# A nanobody against a Listeriaceae DUF1877 family protein

The site on this DUF1877 family protein from Listeriaceae posed a mixed chemical problem. Aromatic and aliphatic side chains lay alongside acidic residues and exposed backbone, so a binder had to cover nonpolar surface while accommodating polar groups. The structures were modeled, and every effect on binding should be read as a prediction drawn from them.

Target sequence: MGLHGYYYYIDEPGMREIKAGDESVFTLPMLLSLDEYWEIIHYIFCGKTKNGKTPWGYIVPLKIENEIRDSLATVYFIYPEQVRMAKDALFSITEEEFVATYSFKELKKAGLYGINWRTKKDKLEKELRINFQALRTFFNKVAQSDDCIIFYVV

Starting nanobody: QVQLVESGGGLVQAGGSLRLSCAASGATFTIPMTTWFRQAPGKEREFVAAVFTASGVTTYLPSVKGRFTISRDNAKNTVYLQMSSLKPEDTAVYYCGGDIRPPPDNRFVELYWGQGTQVTVSS

A model of the two together, with the target as the first chain:
Amino acid sequence: MGLHGYYYYIDEPGMREIKAGDESVFTLPMLLSLDEYWEIIHYIFCGKTKNGKTPWGYIVPLKIENEIRDSLATVYFIYPEQVRMAKDALFSITEEEFVATYSFKELKKAGLYGINWRTKKDKLEKELRINFQALRTFFNKVAQSDDCIIFYVV
Amino acid sequence: QVQLVESGGGLVQAGGSLRLSCAASGATFTIPMTTWFRQAPGKEREFVAAVFTASGVTTYLPSVKGRFTISRDNAKNTVYLQMSSLKPEDTAVYYCGGDIRPPPDNRFVELYWGQGTQVTVSS
């Protein structure tokens, strides 16, 4: 289906308002979309589809400990220290090291969202490279402040 | 350059209906999400409804839920806001906002606004 992963950031007081139900996370301006590649990227960093180990599991933050359920989607919150840990992890490897971490054959066998029989190796690699650089840019921007990240799949 | 154009506003009696349109045009782009906001005189801009392009999921301001319906026509690159059971407190300028991703595959999203369309609900 058309499930895409989306990122926002907000200060801690604003996060408390969202968590209290006083504001909807869906009213925030979207800043980054991973399209359908959110599970694949978590898998590449973590070797599993959910609950990846710190710090890698904070990059595409599909961690139960960071969940807040909403009627429309599961929403994940990452606090400023976790944002900085994820940023440091992203900057500890190069783009070439990132793409060397996986093989196309392995990814197709893993049963991941966003991959099917029509998926082309070169197109997938191109999209993963774009998403890697976008993630580095986004986390670096947010890590320069005491802001939180909000992520969800819709 | 991306352009969002609202239409369909006007004067309507309380209890009436209007359909607003937000047409997107310009260079090649994608729109992950389209949002309707409104602003009454002397008030801050208020979220009304949003639709996600890929999933079709919608969300609404609680005070309009059940009265307003947001929808998208992908072929026309147009988002609609069907407003029913209108009340005087719905009077505002309605703006469509597009979360738009510029080509070629930049994952960063920029928020673009239309010019607004006036909705006036008389008692």

Residues were numbered sequentially along each chain, not by an antibody scheme. All mutations were in the binder, and each candidate was built from and compared with the template, the best design up to that point.

## CDR2 and the target's nonpolar patch

The candidate carrying A54P showed a predicted loss of affinity relative to the starting design. A54 had rested against target H4, and the variant could not be placed reliably. Proline may have strained the loop by restricting its backbone.

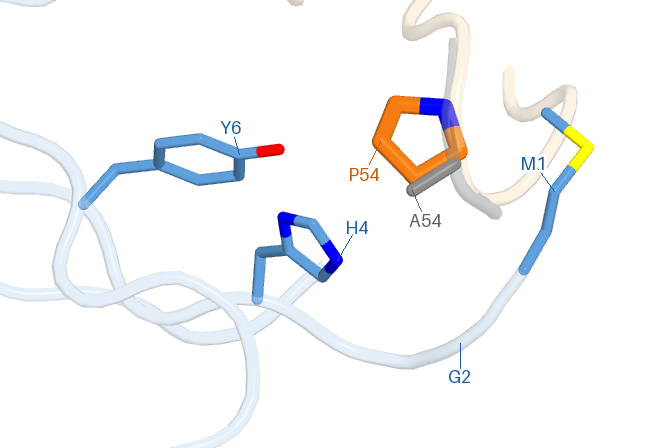
A54P near target M1, G2, H4 and Y6, with the old side chain gray, the new one orange and target residues blue. In every panel, a dashed line is a polar contact in that particular model; the description keeps to bonds found in a majority of the models.

The T59I variant was predicted to be an improved binder and became the template. Both side chains lay against target F26 and L72, where a hydrocarbon plausibly fitted better than a hydroxyl. Elsewhere, binder F108 gained contact with target L32, while binder S55 left target V154.

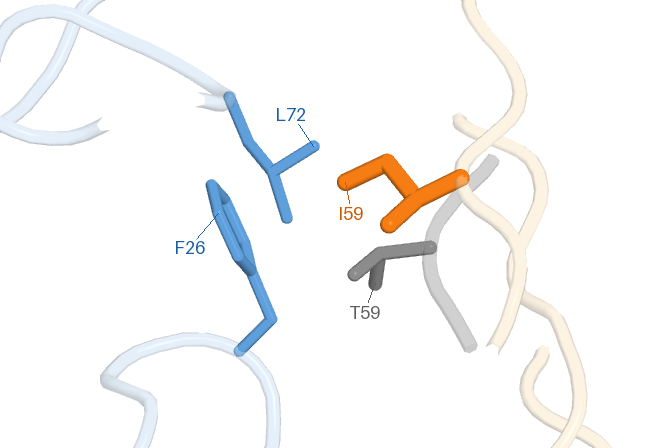
T59I beside target F26 and L72.

With F52I in place, the target was predicted to be engaged less well than by the template. F52 had spanned target Y6, F26, Y152 and V154, whereas isoleucine reached only V154. Binder S55 also lost a backbone hydrogen bond to target G2, and binder R107 lost contact with target L32 and L34.

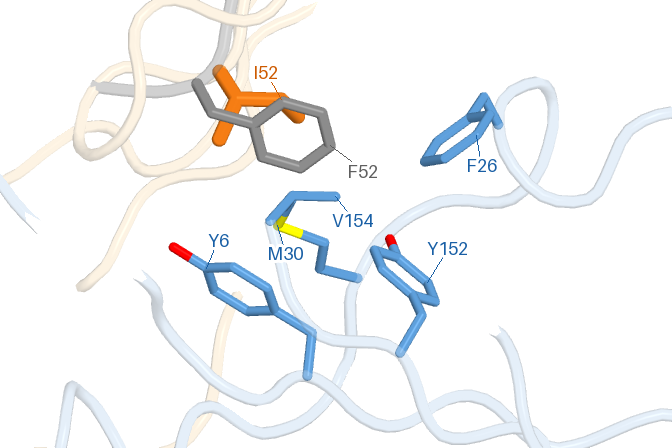
F52I among target Y6, F26, M30, Y152 and V154.

F52L caused a large loss of predicted affinity and left no dependable pose. The failure of both aliphatic replacements suggested that this aromatic patch needed a broad, flat ring, although the contacts did not explain why leucine fared worse.

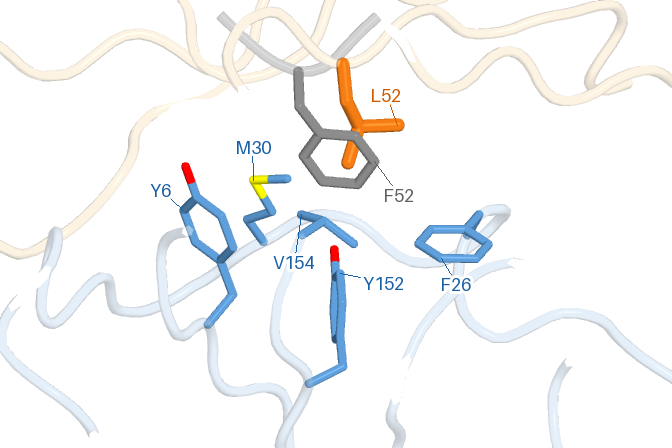
F52L among target Y6, F26, M30, Y152 and V154.

## CDR3 between the target's strand and helix

The candidate combining R107S and F108D was modeled as a severely impaired binder, with no reliable placement. R107 had formed salt bridges with target D35 and E127, hydrogen-bonded to N131 and the S33 backbone, and lain against nearby residues including I130 and A134. F108 had covered target L32, A134, T137 and F138. Serine could not supply the charge, and aspartate seemed ill suited to a nonpolar surface, but their effects could not be separated.

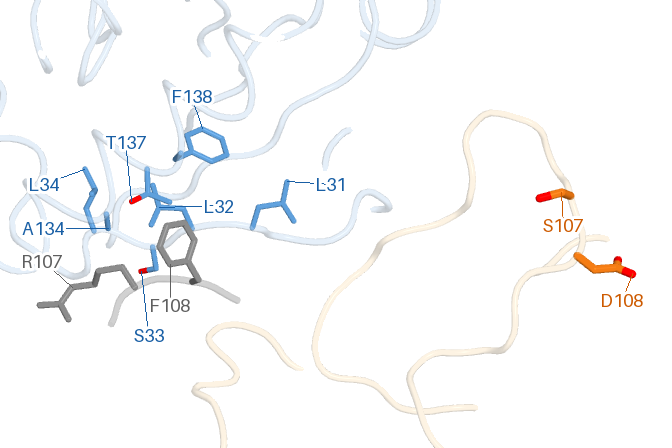
R107S and F108D, laid onto the earlier design's pose, near target L31, L32, S33, L34, A134, T137 and F138.

With R107N, predicted engagement was poorer than the template's. Asparagine still hydrogen-bonded to target N131 and the S33 backbone and touched A134. The shorter, neutral side chain gave up the salt bridges and most of the packing, which probably accounted for the decline.

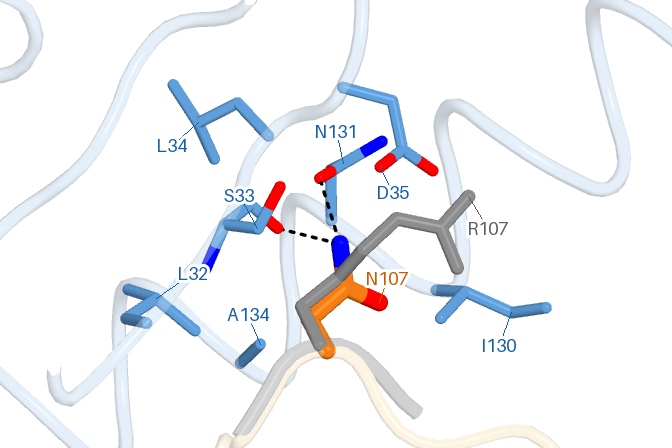
R107N near target L32, S33, L34, D35, I130, N131 and A134.

The F108R candidate showed a steep drop in predicted affinity, and its position on the target was uncertain. A charged side chain was probably a poor substitute for the ring that had covered target L32 and F138.

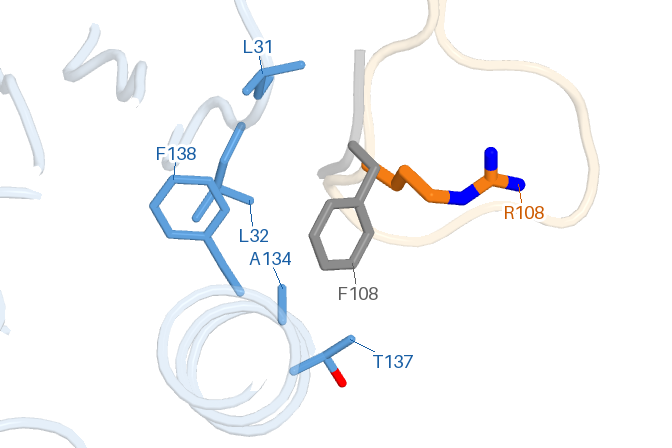
F108R near target L31, L32, A134, T137 and F138.

## The CDR2 and CDR3 contacts together

F52E with R107N gave a binder predicted to be greatly impaired, without a trustworthy pose. R107N alone had been less damaging, which suggested an added cost from putting a carboxylate where F52 had met the target's aromatic residues. F52E was not tested by itself.

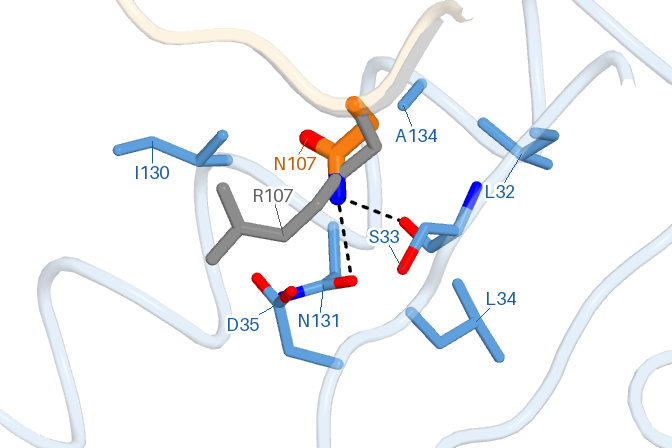
R107N near target L32, S33, L34, D35, I130, N131 and A134.

## CDR3 along the target's strand

With F108Y and V109I together, the target was predicted to be held less well. Tyrosine kept the phenylalanine's contacts and added hydrogen bonds to the backbone of target A134 and F138. Isoleucine kept valine's backbone hydrogen bond to target L31 and its packing with M30 and L31, but touched S33 instead of L32. Binder R107 lost contact with target L32 and L34. The added bulk may have disturbed the loop's fit, though neither mutation could be singled out.

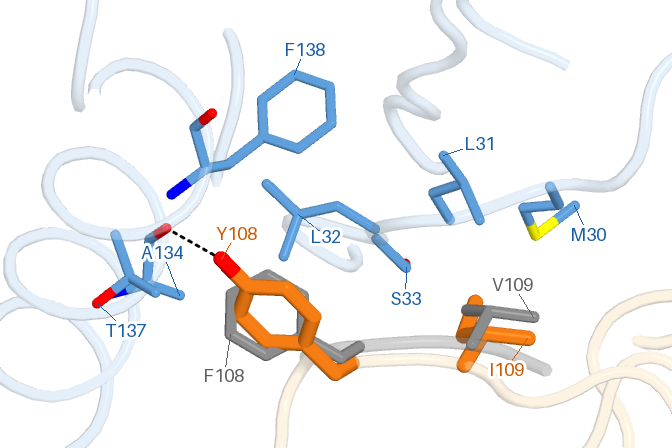
F108Y and V109I near target M30, L31, L32, S33, A134, T137 and F138.

R101S brought a large predicted loss of affinity, and no convincing complex emerged. R101 had formed a salt bridge with target D35, which a short, neutral serine could not replace.

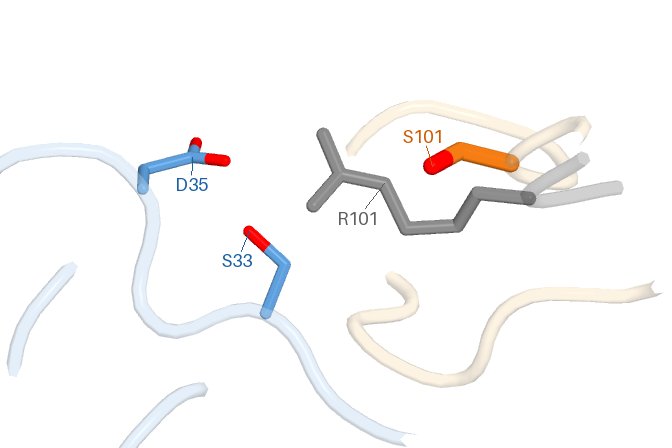
R101S near target S33 and D35.

The R107K variant was also computed to be a much poorer binder and lacked a settled pose. Positive charge alone thus seemed insufficient: arginine's flat guanidinium can hydrogen-bond in ways that may have been needed to bridge target D35, E127 and N131. The contacts did not explain why lysine did worse than asparagine.

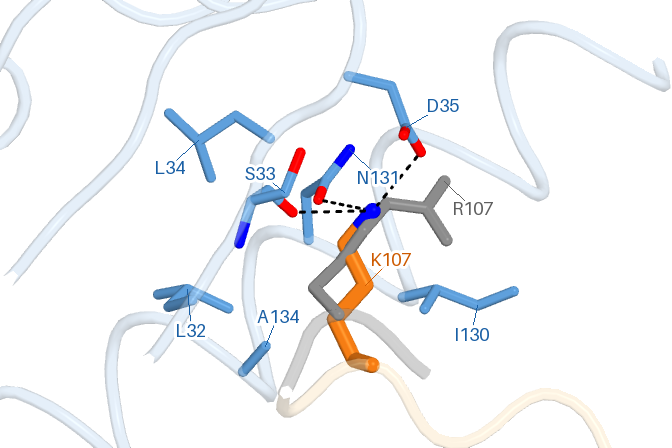
R107K near target L32, S33, L34, D35, I130, N131 and A134.

With R101Y, predicted engagement fell far below the template's, and the binder could not be positioned with confidence. Both a small and a large neutral residue had now failed here, pointing to the salt bridge with target D35 as the likely requirement.

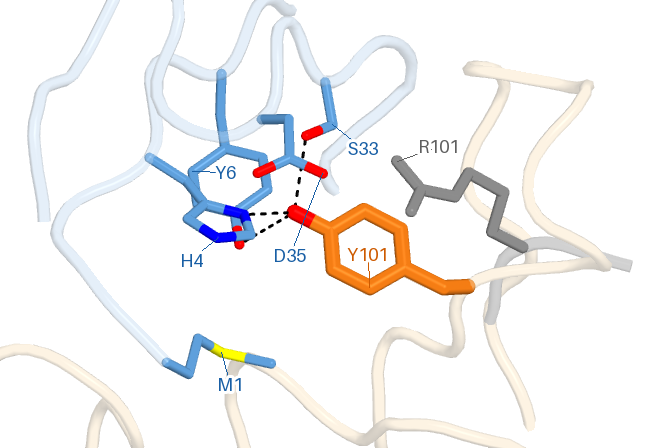
R101Y near target M1, H4, Y6, S33 and D35.

## CDR1 and the target's M30 loop

The candidate carrying M33K showed a large gain in predicted affinity and became the template, with T59I retained. Methionine had only packed against target M30. Lysine kept that contact and added hydrogen bonds to the backbone of target F26 and L28, probably because its long chain could lie along M30 while its amine reached exposed carbonyls. Binder F52 gained contact with M30, while binder I59 lost target L72 and binder R107 lost target L32 and L34.

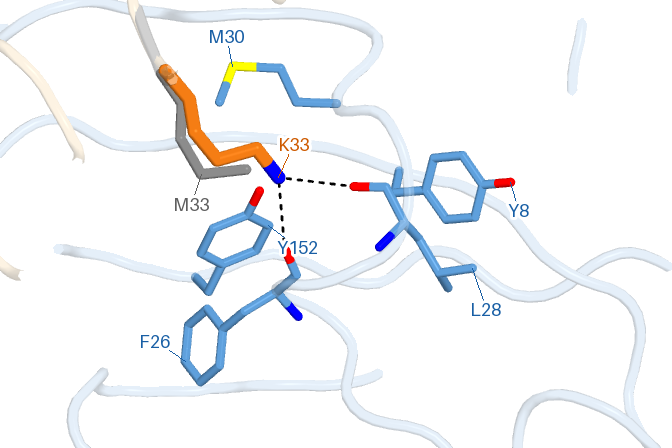
M33K near target Y8, F26, L28, M30 and Y152.

## CDR3 against the target's helix

F108Y, made alone on this template, was predicted to impair binding. Tyrosine preserved the packing with target L32, A134, T137 and F138 and added a hydrogen bond to the F138 backbone, so the contacts did not explain the loss. Removing water from the hydroxyl may have cost more than the new bond returned, which would also fit the earlier tyrosine candidate.

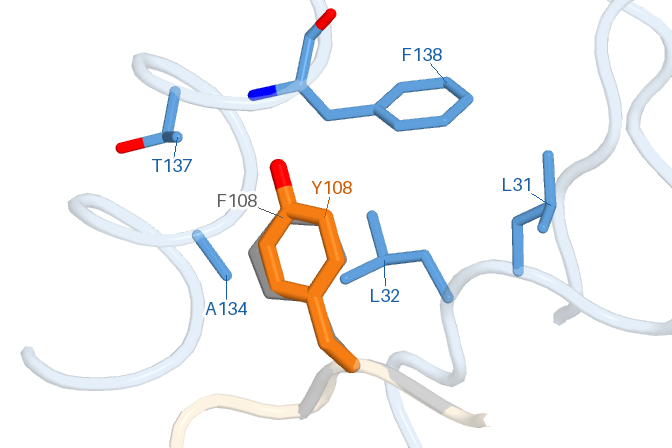
F108Y near target L31, L32, A134, T137 and F138.

## CDR1 and the edge of CDR2

With P32L and the reversion I59T in place, the target was predicted to be engaged better than by the template, and both mutations were kept. Leucine, like proline, lay against target M30. Binder I59 had packed against target F26, whereas threonine only grazed F26 and L72. Binder R101 gained a hydrogen bond to the backbone of target S33. Leucine may have fitted M30 better or relaxed CDR1, but neither mutation was isolated.

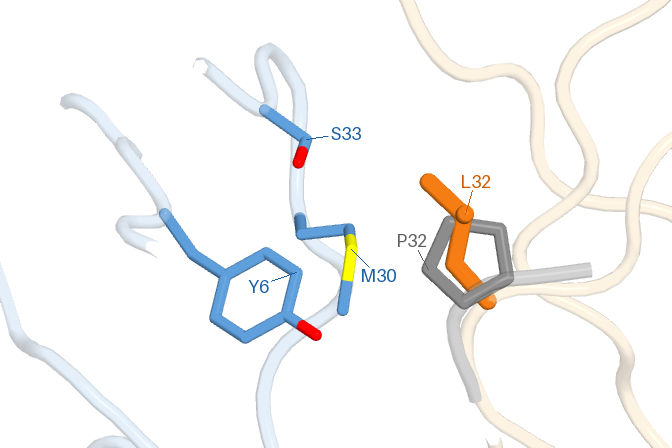
P32L near target Y6, M30 and S33.

## The resulting complex

This candidate was the best overall. It differed from the start only by P32L and M33K, had a confidently modeled interface and was predicted to bind far better.

Final nanobody: QVQLVESGGGLVQAGGSLRLSCAASGATFTILKTTWFRQAPGKEREFVAAVFTASGVTTYLPSVKGRFTISRDNAKNTVYLQMSSLKPEDTAVYYCGGDIRPPPDNRFVELYWGQGTQVTVSS

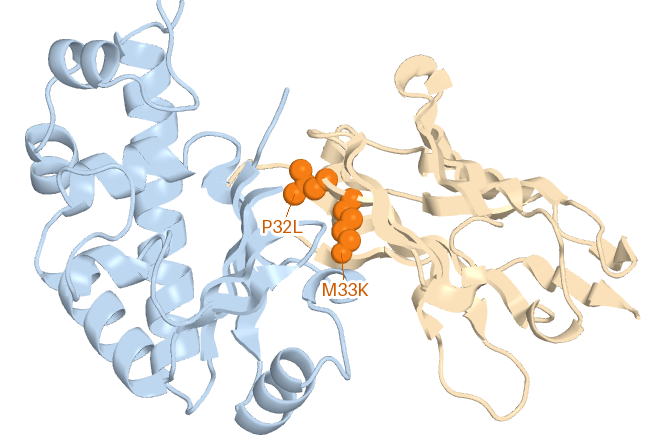
The final complex, with the target pale blue, the binder pale orange and side chains that differ from the start as orange spheres.

## What the target wanted from a binder

The predictions favored phenylalanine at binder positions 52 and 108, the first against target Y6, F26, M30, Y152 and V154, and the second against target L32, A134, T137 and F138. They favored arginine at binder positions 101 and 107, both pairing with target D35 and the latter also with E127. The clearest gain came from lysine at binder position 33, which combined packing on target M30 with hydrogen bonds to the nearby backbone.

Binder V109 paired with the backbone of target L31 and was best left in place on the limited evidence available. Leucine at binder position 32 was supported only together with threonine at 59, where isoleucine had helped in an earlier setting.

The predictions argued against proline at 54, aliphatic residues at 52, charge at 52 or 108, and neutral replacements for either arginine. Even the conservative R107K and F108Y were disfavored, so neither retained charge nor an added hydrogen bond was enough to preserve predicted affinity.